Scientist: The target is the ribosomal protein S18 acetylase RimI from Paenibacillus: MLKKLSEPDDQPFLFELYCSSRMAEVRAWGWDEATLRSFLHMQYNAQTGSYRQQYPEAESYIVCQDGQRAGRILIHRTPRCIRVVDITLLPHFQNQGLGTKLLQTFMEESREQNLPLRLSVLRTGRALALYERLGFQNAGESDMYLAMEWNHETCKEVTAHE

The starting nanobody, numbered sequentially, is: QVQLQESGGGLVQAGGSLRLSCAASGSSSPINAMGWYRQAPGKEREFVATIMSNSATFYADSVKGRFTISRDNAKNTVYLQMNSLKPEDTAVYYCAVIRLSRGPPYGWYAYWGQGTQVTVSS

Computed backbone of the complex, before any changes:
């Protein structure tokens, strides 16, 4: 279930979601936790500012599961595409099919609006396999990222009788 | 790709000083943190100091008050001023550059220099 960002508690949740998503990996740096959290706060603010600058009309939705805030999805819609700018789940809501269900919701919108669904994925990230399995295709690359695109027409088999 | 060039290592007597430098080149993407790690013979690599993109610094307890990390943003270079050196500071010192993914899926890269030997004689 998706709820548009609107409540006072939603903003602090987004920072805690960010930290929960990153803390385990950055502990390998050997910094103490207070320093890591301060660093992540700086990185979260930079991410938020970057999103506002690049996608000023994007809409943020709180992902709700079992009566709890489970994550966030940030969607930017234009006349040319629908973009998943950010999809993030709390660790204990991961690997339960929730991410797939969220993507399929916007894949349905992509089909209904006849617009491609686009996102970027880290070249070395685990989510790349999921996106490929769902039918996203490589649409370009940059330093750390692959641009990926899902189009309802590209989900037909090439050998289909068209 | 980030390329790292370290310099400034050497042999020094206890109580002496050295200044390490590390220049990062080859990428236009933001670097989230730069810093120094060290590895003594028979030990695991350990954190020494870092400077973040906003110039905030953090030090391992073993070097606080003796080492100072700084940077030159125009040259994309970090420095480690090491004062009051002890034999226990003897190690290969590695420059590290950390780049974080901006958003999900989350990940990070570390780029390492080749290392520079610091030897502190008693």
């Amino acid at each position: 279930m998706l709820k548009k960002l609107s409540e006072p508690d939603d903003q602090p949740f987004l920072f805690e979601l960010y930290c929960s998503s990153r803390m385990a990996e950055v502990r390998a740096w050997g910094w103490d936790e207070a320093t890591l959290r301060s660093f992540l706060h700086m990185q979260y603010n930079a991410q938020t500012g970057s999103y506002r600058q690049q996608y000023p009309e994007a809409e943020s939705y709180i992902v709700c599961q079992d009566g709890q805030r489970a994550g966030r999805i940030l969607i930017h819609r234009t006349p040319r595409c629908i973009r998943v700018v950010d999809i993030t789940l709390l660790p204990h809501f991961q690997n339960q099919g929730l991410g797939t269900k969220l993507l399929q919701t916007f894949m349905e919108e992509s089909r209904e609006q006849n617009l491609p669904l686009r996102l970027s994925v880290l070249r070395t990230g685990r989510a790349l396999a999921l996106y490929e399995r769902l039918g996203f295709q490589n649409a370009g690359e940059s330093d750390m990222y692959l641009a990926m695109e899902w189009n309802h027409e590209t989900c037909k088999e090439v050998t289909a009788h068209e | 790709q980030v390329q790292l060039q370290e310099s400034g290592g050497g042999l020094v007597q206890a109580g002496g000083s050295l200044r390490l430098s590390c220049a990062a080149s080859g990428s236009s993407s933001p670097i989230n943190a730069m810093g120094w790690y060290r590895q003594a013979p028979g030990k695991e690599r350990e954190f020494v100091a870092t400077i973040m993109s906003n110039s905030a610094t953090f030090y391992a307890d073993s070097v606080k008050g003796r080492f100072t990390i700084s940077r030159d943003n125009a040259k994309n270079t970090v420095y480690l001023q090491m004062n009051s050196l002890k034999p226990e500071d003897t190690a290969v010192y590695y420059c590290a550059v950390i780049r974080l993914s901006r958003g999900p899926p989350y990940g990070w890269y570390a780029y390492w220099g080749q290392g520079t030997q610091v030897t502190v004689s008693s």

Everything said here about structures and binding comes from computed predictions rather than measurements.

Would the S101Y, P104N mutant bind less well than the starting nanobody?

Colleague: Yes, it is predicted to bind less well. In CDR3, Tyr101 touches the target's Met144 but gives up serine's hydrogen bonds to Arg22. Asn104 hydrogen-bonds to the target's Tyr55, whereas proline lay against Asp86 and Ile87. The whole binder shifts, so neither mutation can be singled out.

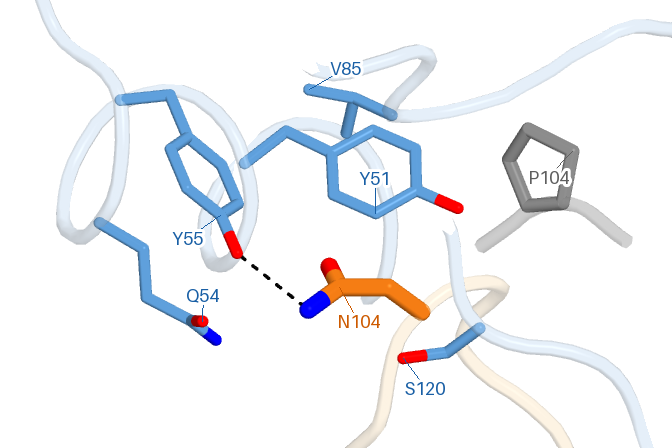
P104N near the target's Tyr55, overlaid on the new pose, with the old side chain gray, the new one orange and target residues blue. Dashes in these pictures mark polar contacts in a single prediction; some don't hold up in repeat predictions, and the text doesn't count them.

Scientist: True or false: S29T with P105N would outperform the parent sequence, our best so far.

Colleague: False, it is expected to underperform. Thr29 in CDR1 loses serine's hydrogen bond to the target's Asp143. Asn105 makes backbone hydrogen bonds to the target's Arg22, Gln47 and Tyr51, but these may not repay the loss of proline's rigidity and its contact with Val121 and Ala127.

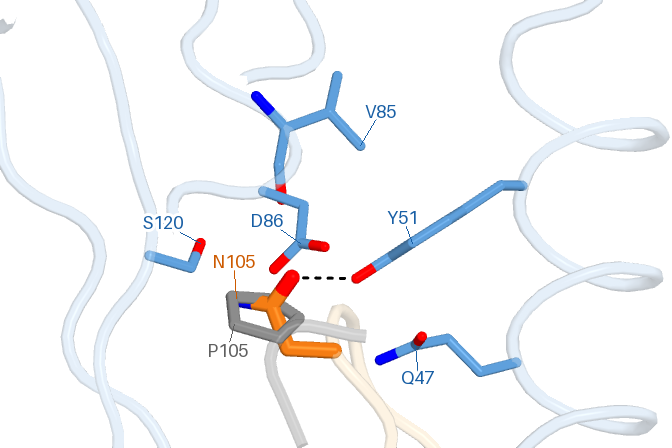
P105N near the target's Gln47 and Tyr51, overlaid on the new pose.

Scientist: Do N32A and W108F push affinity up or down?

Colleague: Up, in the prediction, so this mutant becomes the parent sequence. Trp108 in CDR3 lay against the target's Glu25 and Trp29. In a shifted pose, Phe108 nestles among the target's Tyr18, Arg22, Val26, Trp29, Phe39, Leu40 and Gln43. A smaller, nonpolar ring plausibly suits this largely hydrophobic pocket, though Ala32 may contribute even as it gives up asparagine's hydrogen bond to the target's Gln43.

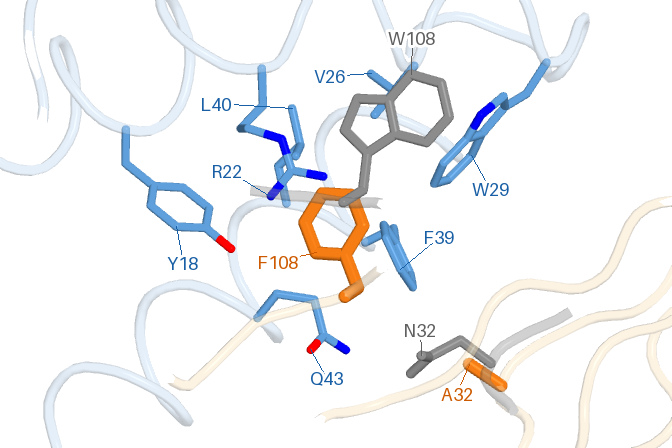
W108F and N32A near the target's Trp29, Phe39 and Gln43, overlaid on the new pose.

Scientist: What's the effect of S101D with Y106W?

Colleague: Negative, as modelled. Asp101 touches the target's Met144 and Tyr145 but loses serine's hydrogen bond to the latter. Trp106 rests against the target's Ala46, Gln47 and Ser50 without tyrosine's hydrogen bonds to Gln47, Tyr51 and Gln54. Those polar losses may matter.

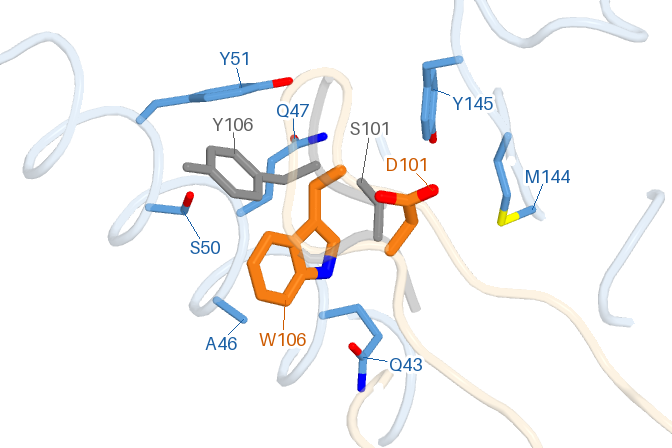
Y106W and S101D with the target's Gln47, Ser50 and Tyr145.

Scientist: Is S29Q with F108Y better, worse or the same as the parent sequence?

Colleague: Far worse, by prediction. Gln29 settles against the target's Met144, which serine only grazed. Tyr108 loses the target's Tyr18, Leu40 and Gln43, perhaps because a hydroxyl is costly to bury in that pocket.

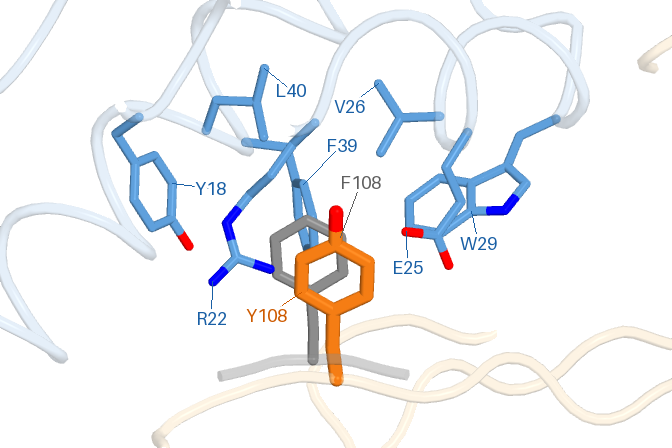
F108Y among the target's Tyr18, Trp29, Phe39 and Leu40.

Scientist: Would Y106W with F108L weaken binding?

Colleague: Yes, weaker binding is predicted. Trp106 stays against the target's helix and hydrogen-bonds to Ser50 instead of Gln54. Leu108 keeps only the target's Phe39 and Gln43, suggesting that it underfills the space the ring occupied.

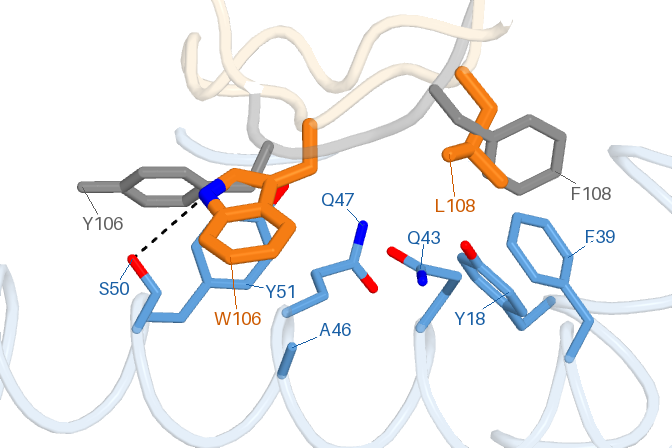
Y106W and F108L with the target's Phe39, Gln43 and Ser50.

Scientist: True or false: S27Q with P105F would beat the parent sequence.

Colleague: False, it is computed to fall behind. Gln27 in CDR1 loses serine's hydrogen bond to the target's Asp143. Phe105 keeps proline's contacts with the target's Ser120 and Tyr145 and adds Leu122, but the neighboring binder residue Tyr106 loses the target's Tyr51.

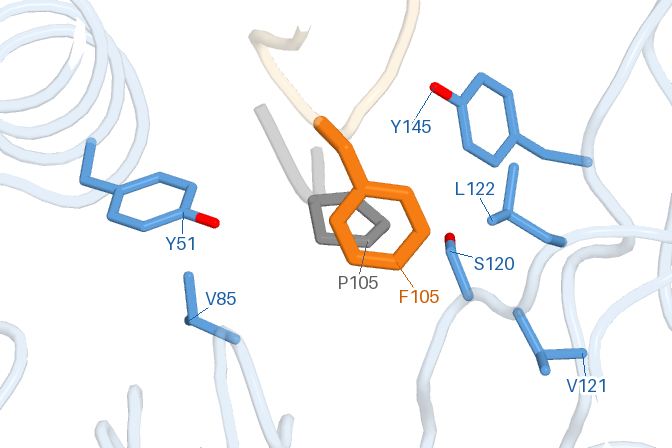
P105F beside the target's Ser120, Leu122 and Tyr145.

Scientist: Which way do S29N and A33L move affinity?

Colleague: Sharply down, the prediction says. Asn29 touches the target's Met144, and Leu33 in CDR1 adds the target's Trp29 to alanine's contact with Trp31. The binder's Ile98 and Ala110 lose contacts with these tryptophans, hinting at crowding, though the contacts don't fully explain so large a drop.

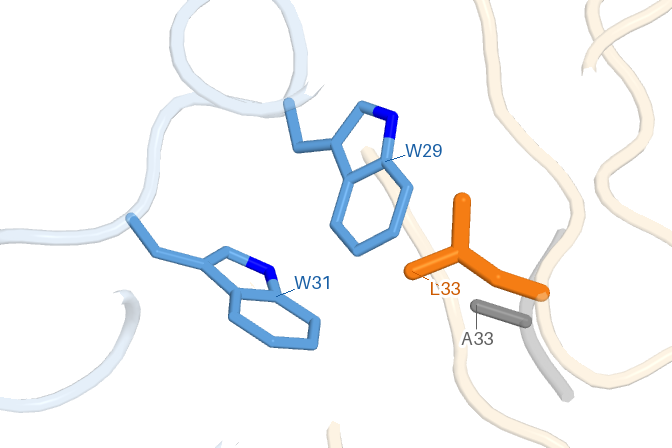
A33L beside the target's Trp29 and Trp31.

Scientist: What's the effect of T50F with I98Y?

Colleague: Strongly negative in the prediction, with no reliable placement of the binder. In the parent sequence, Thr50 in CDR2 hydrogen-bonds to the target's Trp31, and Ile98 in CDR3 touches both Trp29 and Trp31. The larger rings may leave those tryptophans too little room.

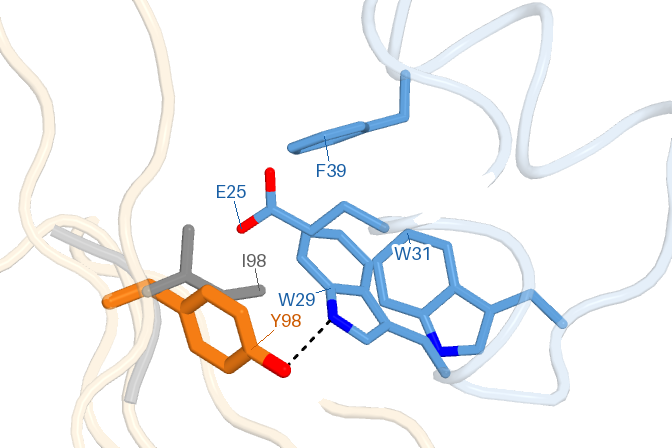
I98Y with the target's Trp29, Trp31 and Phe39.

Scientist: Is L100Q with F108Y better, worse or the same?

Colleague: Worse, as computed. Gln100 hydrogen-bonds to the target's Gln43, which leucine hardly reached. But Tyr108 again loses the target's Tyr18 and Leu40, consistent with a pocket that disfavors the hydroxyl.

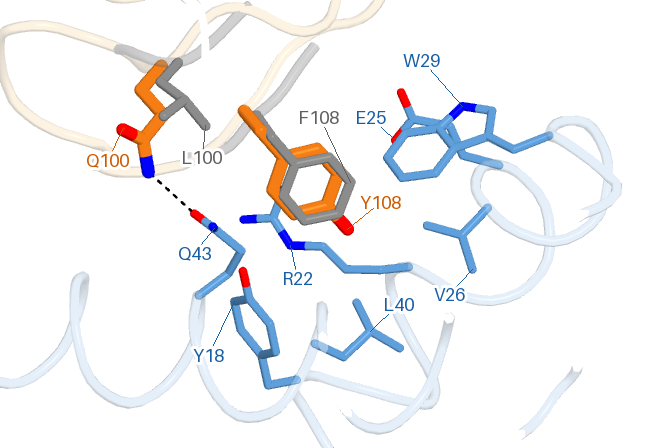
F108Y and L100Q with the target's Tyr18, Leu40 and Gln43.

Scientist: Would P104G with Y109W bind less well than the parent sequence?

Colleague: Yes, that is the prediction. Gly104 gives up proline's contact with the target's Tyr55 and probably loosens CDR3. Trp109 keeps the target's Met144 but, despite its size, loses tyrosine's contact with Leu122.

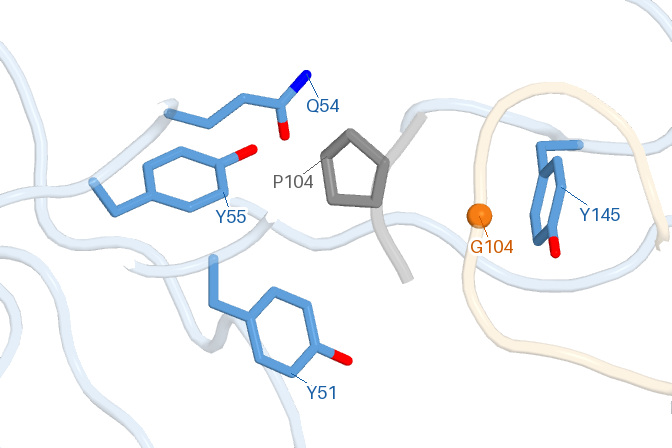
P104G near the target's Tyr55 and Tyr145.

Scientist: True or false: P105G with F108L would outperform the parent sequence.

Colleague: False, it is expected to do worse. Gly105 loses proline's contacts with the target's Ser120 and Tyr145, including a backbone hydrogen bond. Leu108 reaches only the target's Trp29 and Phe39, so both mutations thin out the loop's contacts.

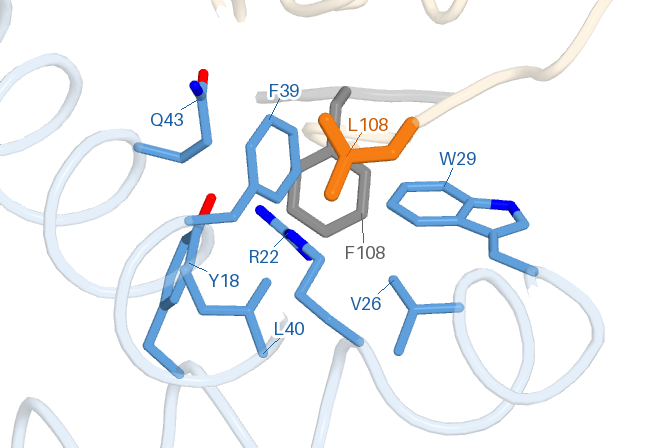
F108L among the target's Trp29, Phe39 and Leu40.

Scientist: Do P104S and F108Y push affinity up or down?

Colleague: Far down, as modelled. Ser104 stays against the target's Tyr55 and adds a hydrogen bond, while Tyr108 loses the target's Tyr18, Arg22 and Leu40. Every mutant with Tyr108 so far ranks below the parent sequence, which implicates the hydroxyl, though it never appears alone.

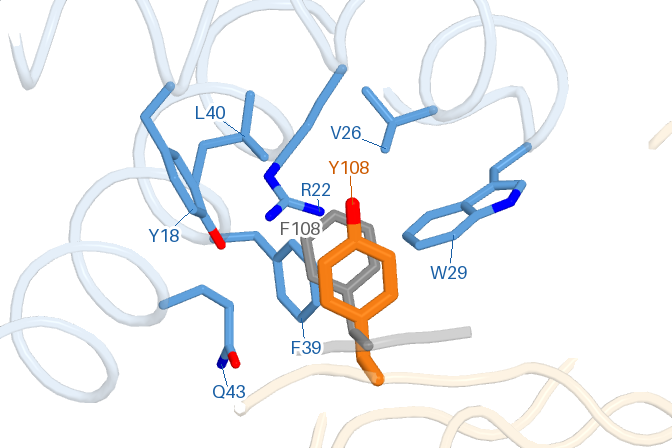
F108Y with the target's Tyr18, Arg22 and Leu40.

Scientist: What does Y106W with A110P do?

Colleague: Positive, by prediction, and both mutations carry forward. Trp106 lies along the target's Ala46, Gln47 and Ser50, with backbone hydrogen bonds to Arg22 and Gln47, giving up Tyr51 and Gln54. Pro110 loses alanine's contact with the target's Trp29 but may stiffen the base of CDR3. Y106W fared worse with other partners, so the combination seems to matter.

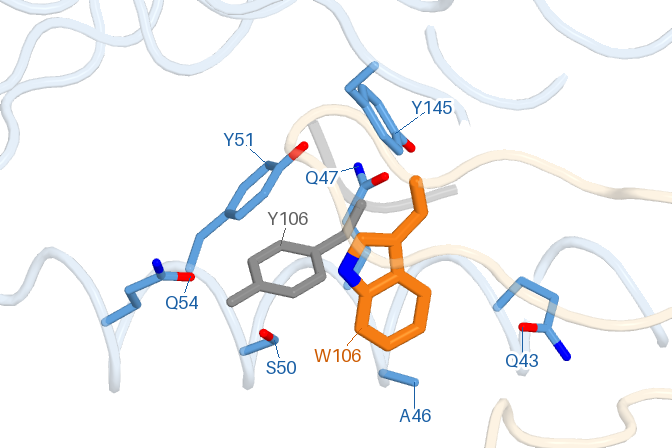
Y106W along the target's Ala46, Gln47 and Ser50.

Scientist: Is S101D with G107L better, worse or the same as this new parent sequence?

Colleague: Worse, in the prediction. Asp101 loses serine's hydrogen bond to the target's Tyr145. Leu107 touches the target's Leu122 and Tyr145 but sacrifices glycine's backbone hydrogen bond to Tyr145, which may need a conformation that glycine adopts more easily.

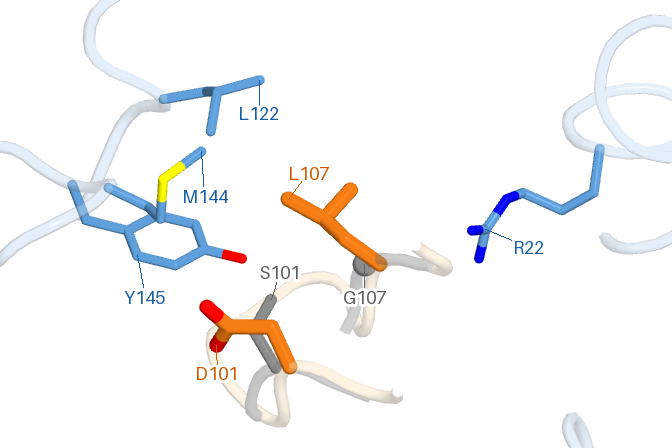
G107L and S101D near the target's Leu122, Met144 and Tyr145.

Scientist: Would S101D with Y109F bind less well?

Colleague: No, it is predicted to bind better and becomes the parent sequence. Phe109 keeps tyrosine's contacts with the target's Leu122 and Met144, nonpolar neighbors that may favor losing the hydroxyl. Asp101 trades serine's hydrogen bond to the target's Tyr145 for contact with Met144, and sits near the like-charged Asp143. The binder's Arg99, however, regains a salt bridge to Asp143. S101D fared worse in other pairings, so it isn't a gain to count on alone.

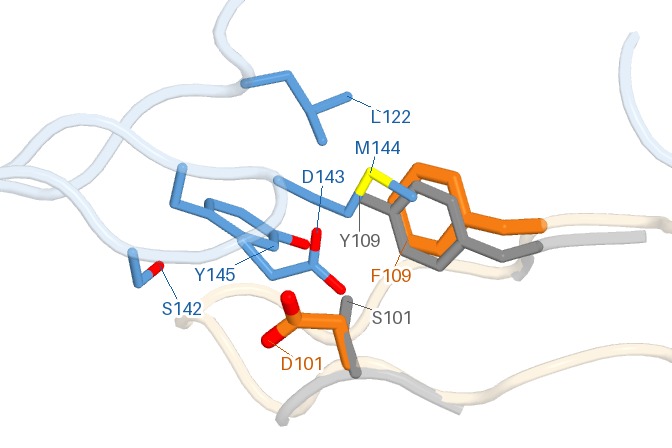
S101D and Y109F beside the target's Leu122, Asp143 and Met144.

Scientist: True or false: L100V with P105V would outperform the parent sequence.

Colleague: False, it is computed to underperform. Val100, like leucine, only brushes the target's Gln43. Val105 touches the target's Ser120, Val121 and Leu122 but loses proline's backbone hydrogen bond to Tyr145. The binder's Arg99 also loses its salt bridge, which may add to the cost.

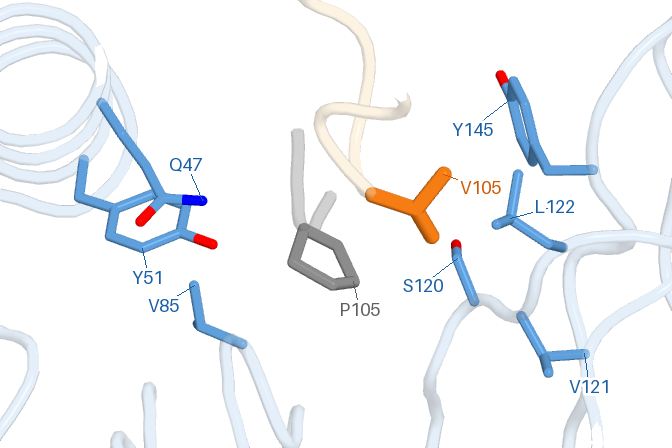
P105V near the target's Ser120, Val121, Leu122 and Tyr145.

Scientist: Which design is best overall?

Colleague: The one carrying N32A, S101D, Y106W, W108F, Y109F and A110P. It is predicted to bind far better than the start, with a confidently modelled interface: QVQLQESGGGLVQAGGSLRLSCAASGSSSPIAAMGWYRQAPGKEREFVATIMSNSATFYADSVKGRFTISRDNAKNTVYLQMNSLKPEDTAVYYCAVIRLDRGPPWGFFPYWGQGTQVTVSS

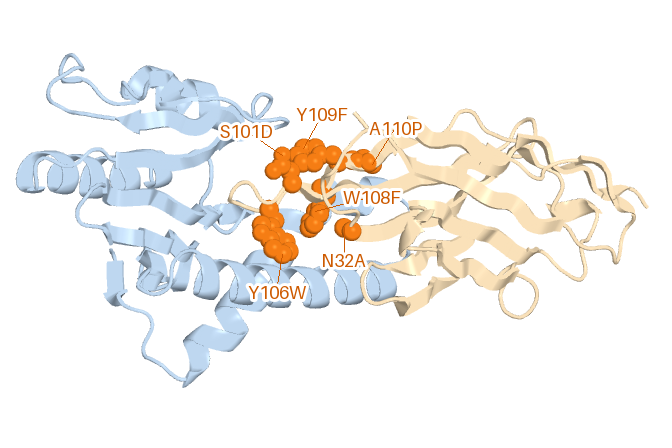
The final complex, with the target pale blue, the binder pale orange and the side chains that differ from the start as orange spheres.

Scientist: So what does this target want from a binder?

Colleague: The predictions favor phenylalanine at binder position 108, against the target's Arg22, Trp29, Phe39 and Gln43, over tyrosine or leucine. They favor compact Ala33, Thr50 and Ile98 around the target's Trp29 and Trp31, supported by the binder's Tyr37, Phe47 and Met52.

Elsewhere in CDR3, they favor Trp106 along the target's Gln47 helix when paired with Pro110, Phe109 against the target's Leu122 and Met144 when paired with Asp101, and a positive Arg99 facing the target's Asp143. The binder's Pro104 rests against the target's Tyr55, while Pro105 and Gly107 make backbone hydrogen bonds to its Tyr145.

Since the mutations come in pairs, these preferences are inferences. The predictions argue against replacing those prolines or that glycine, adding a hydroxyl at 108, or crowding the target's tryptophans, even when the change brings a new contact.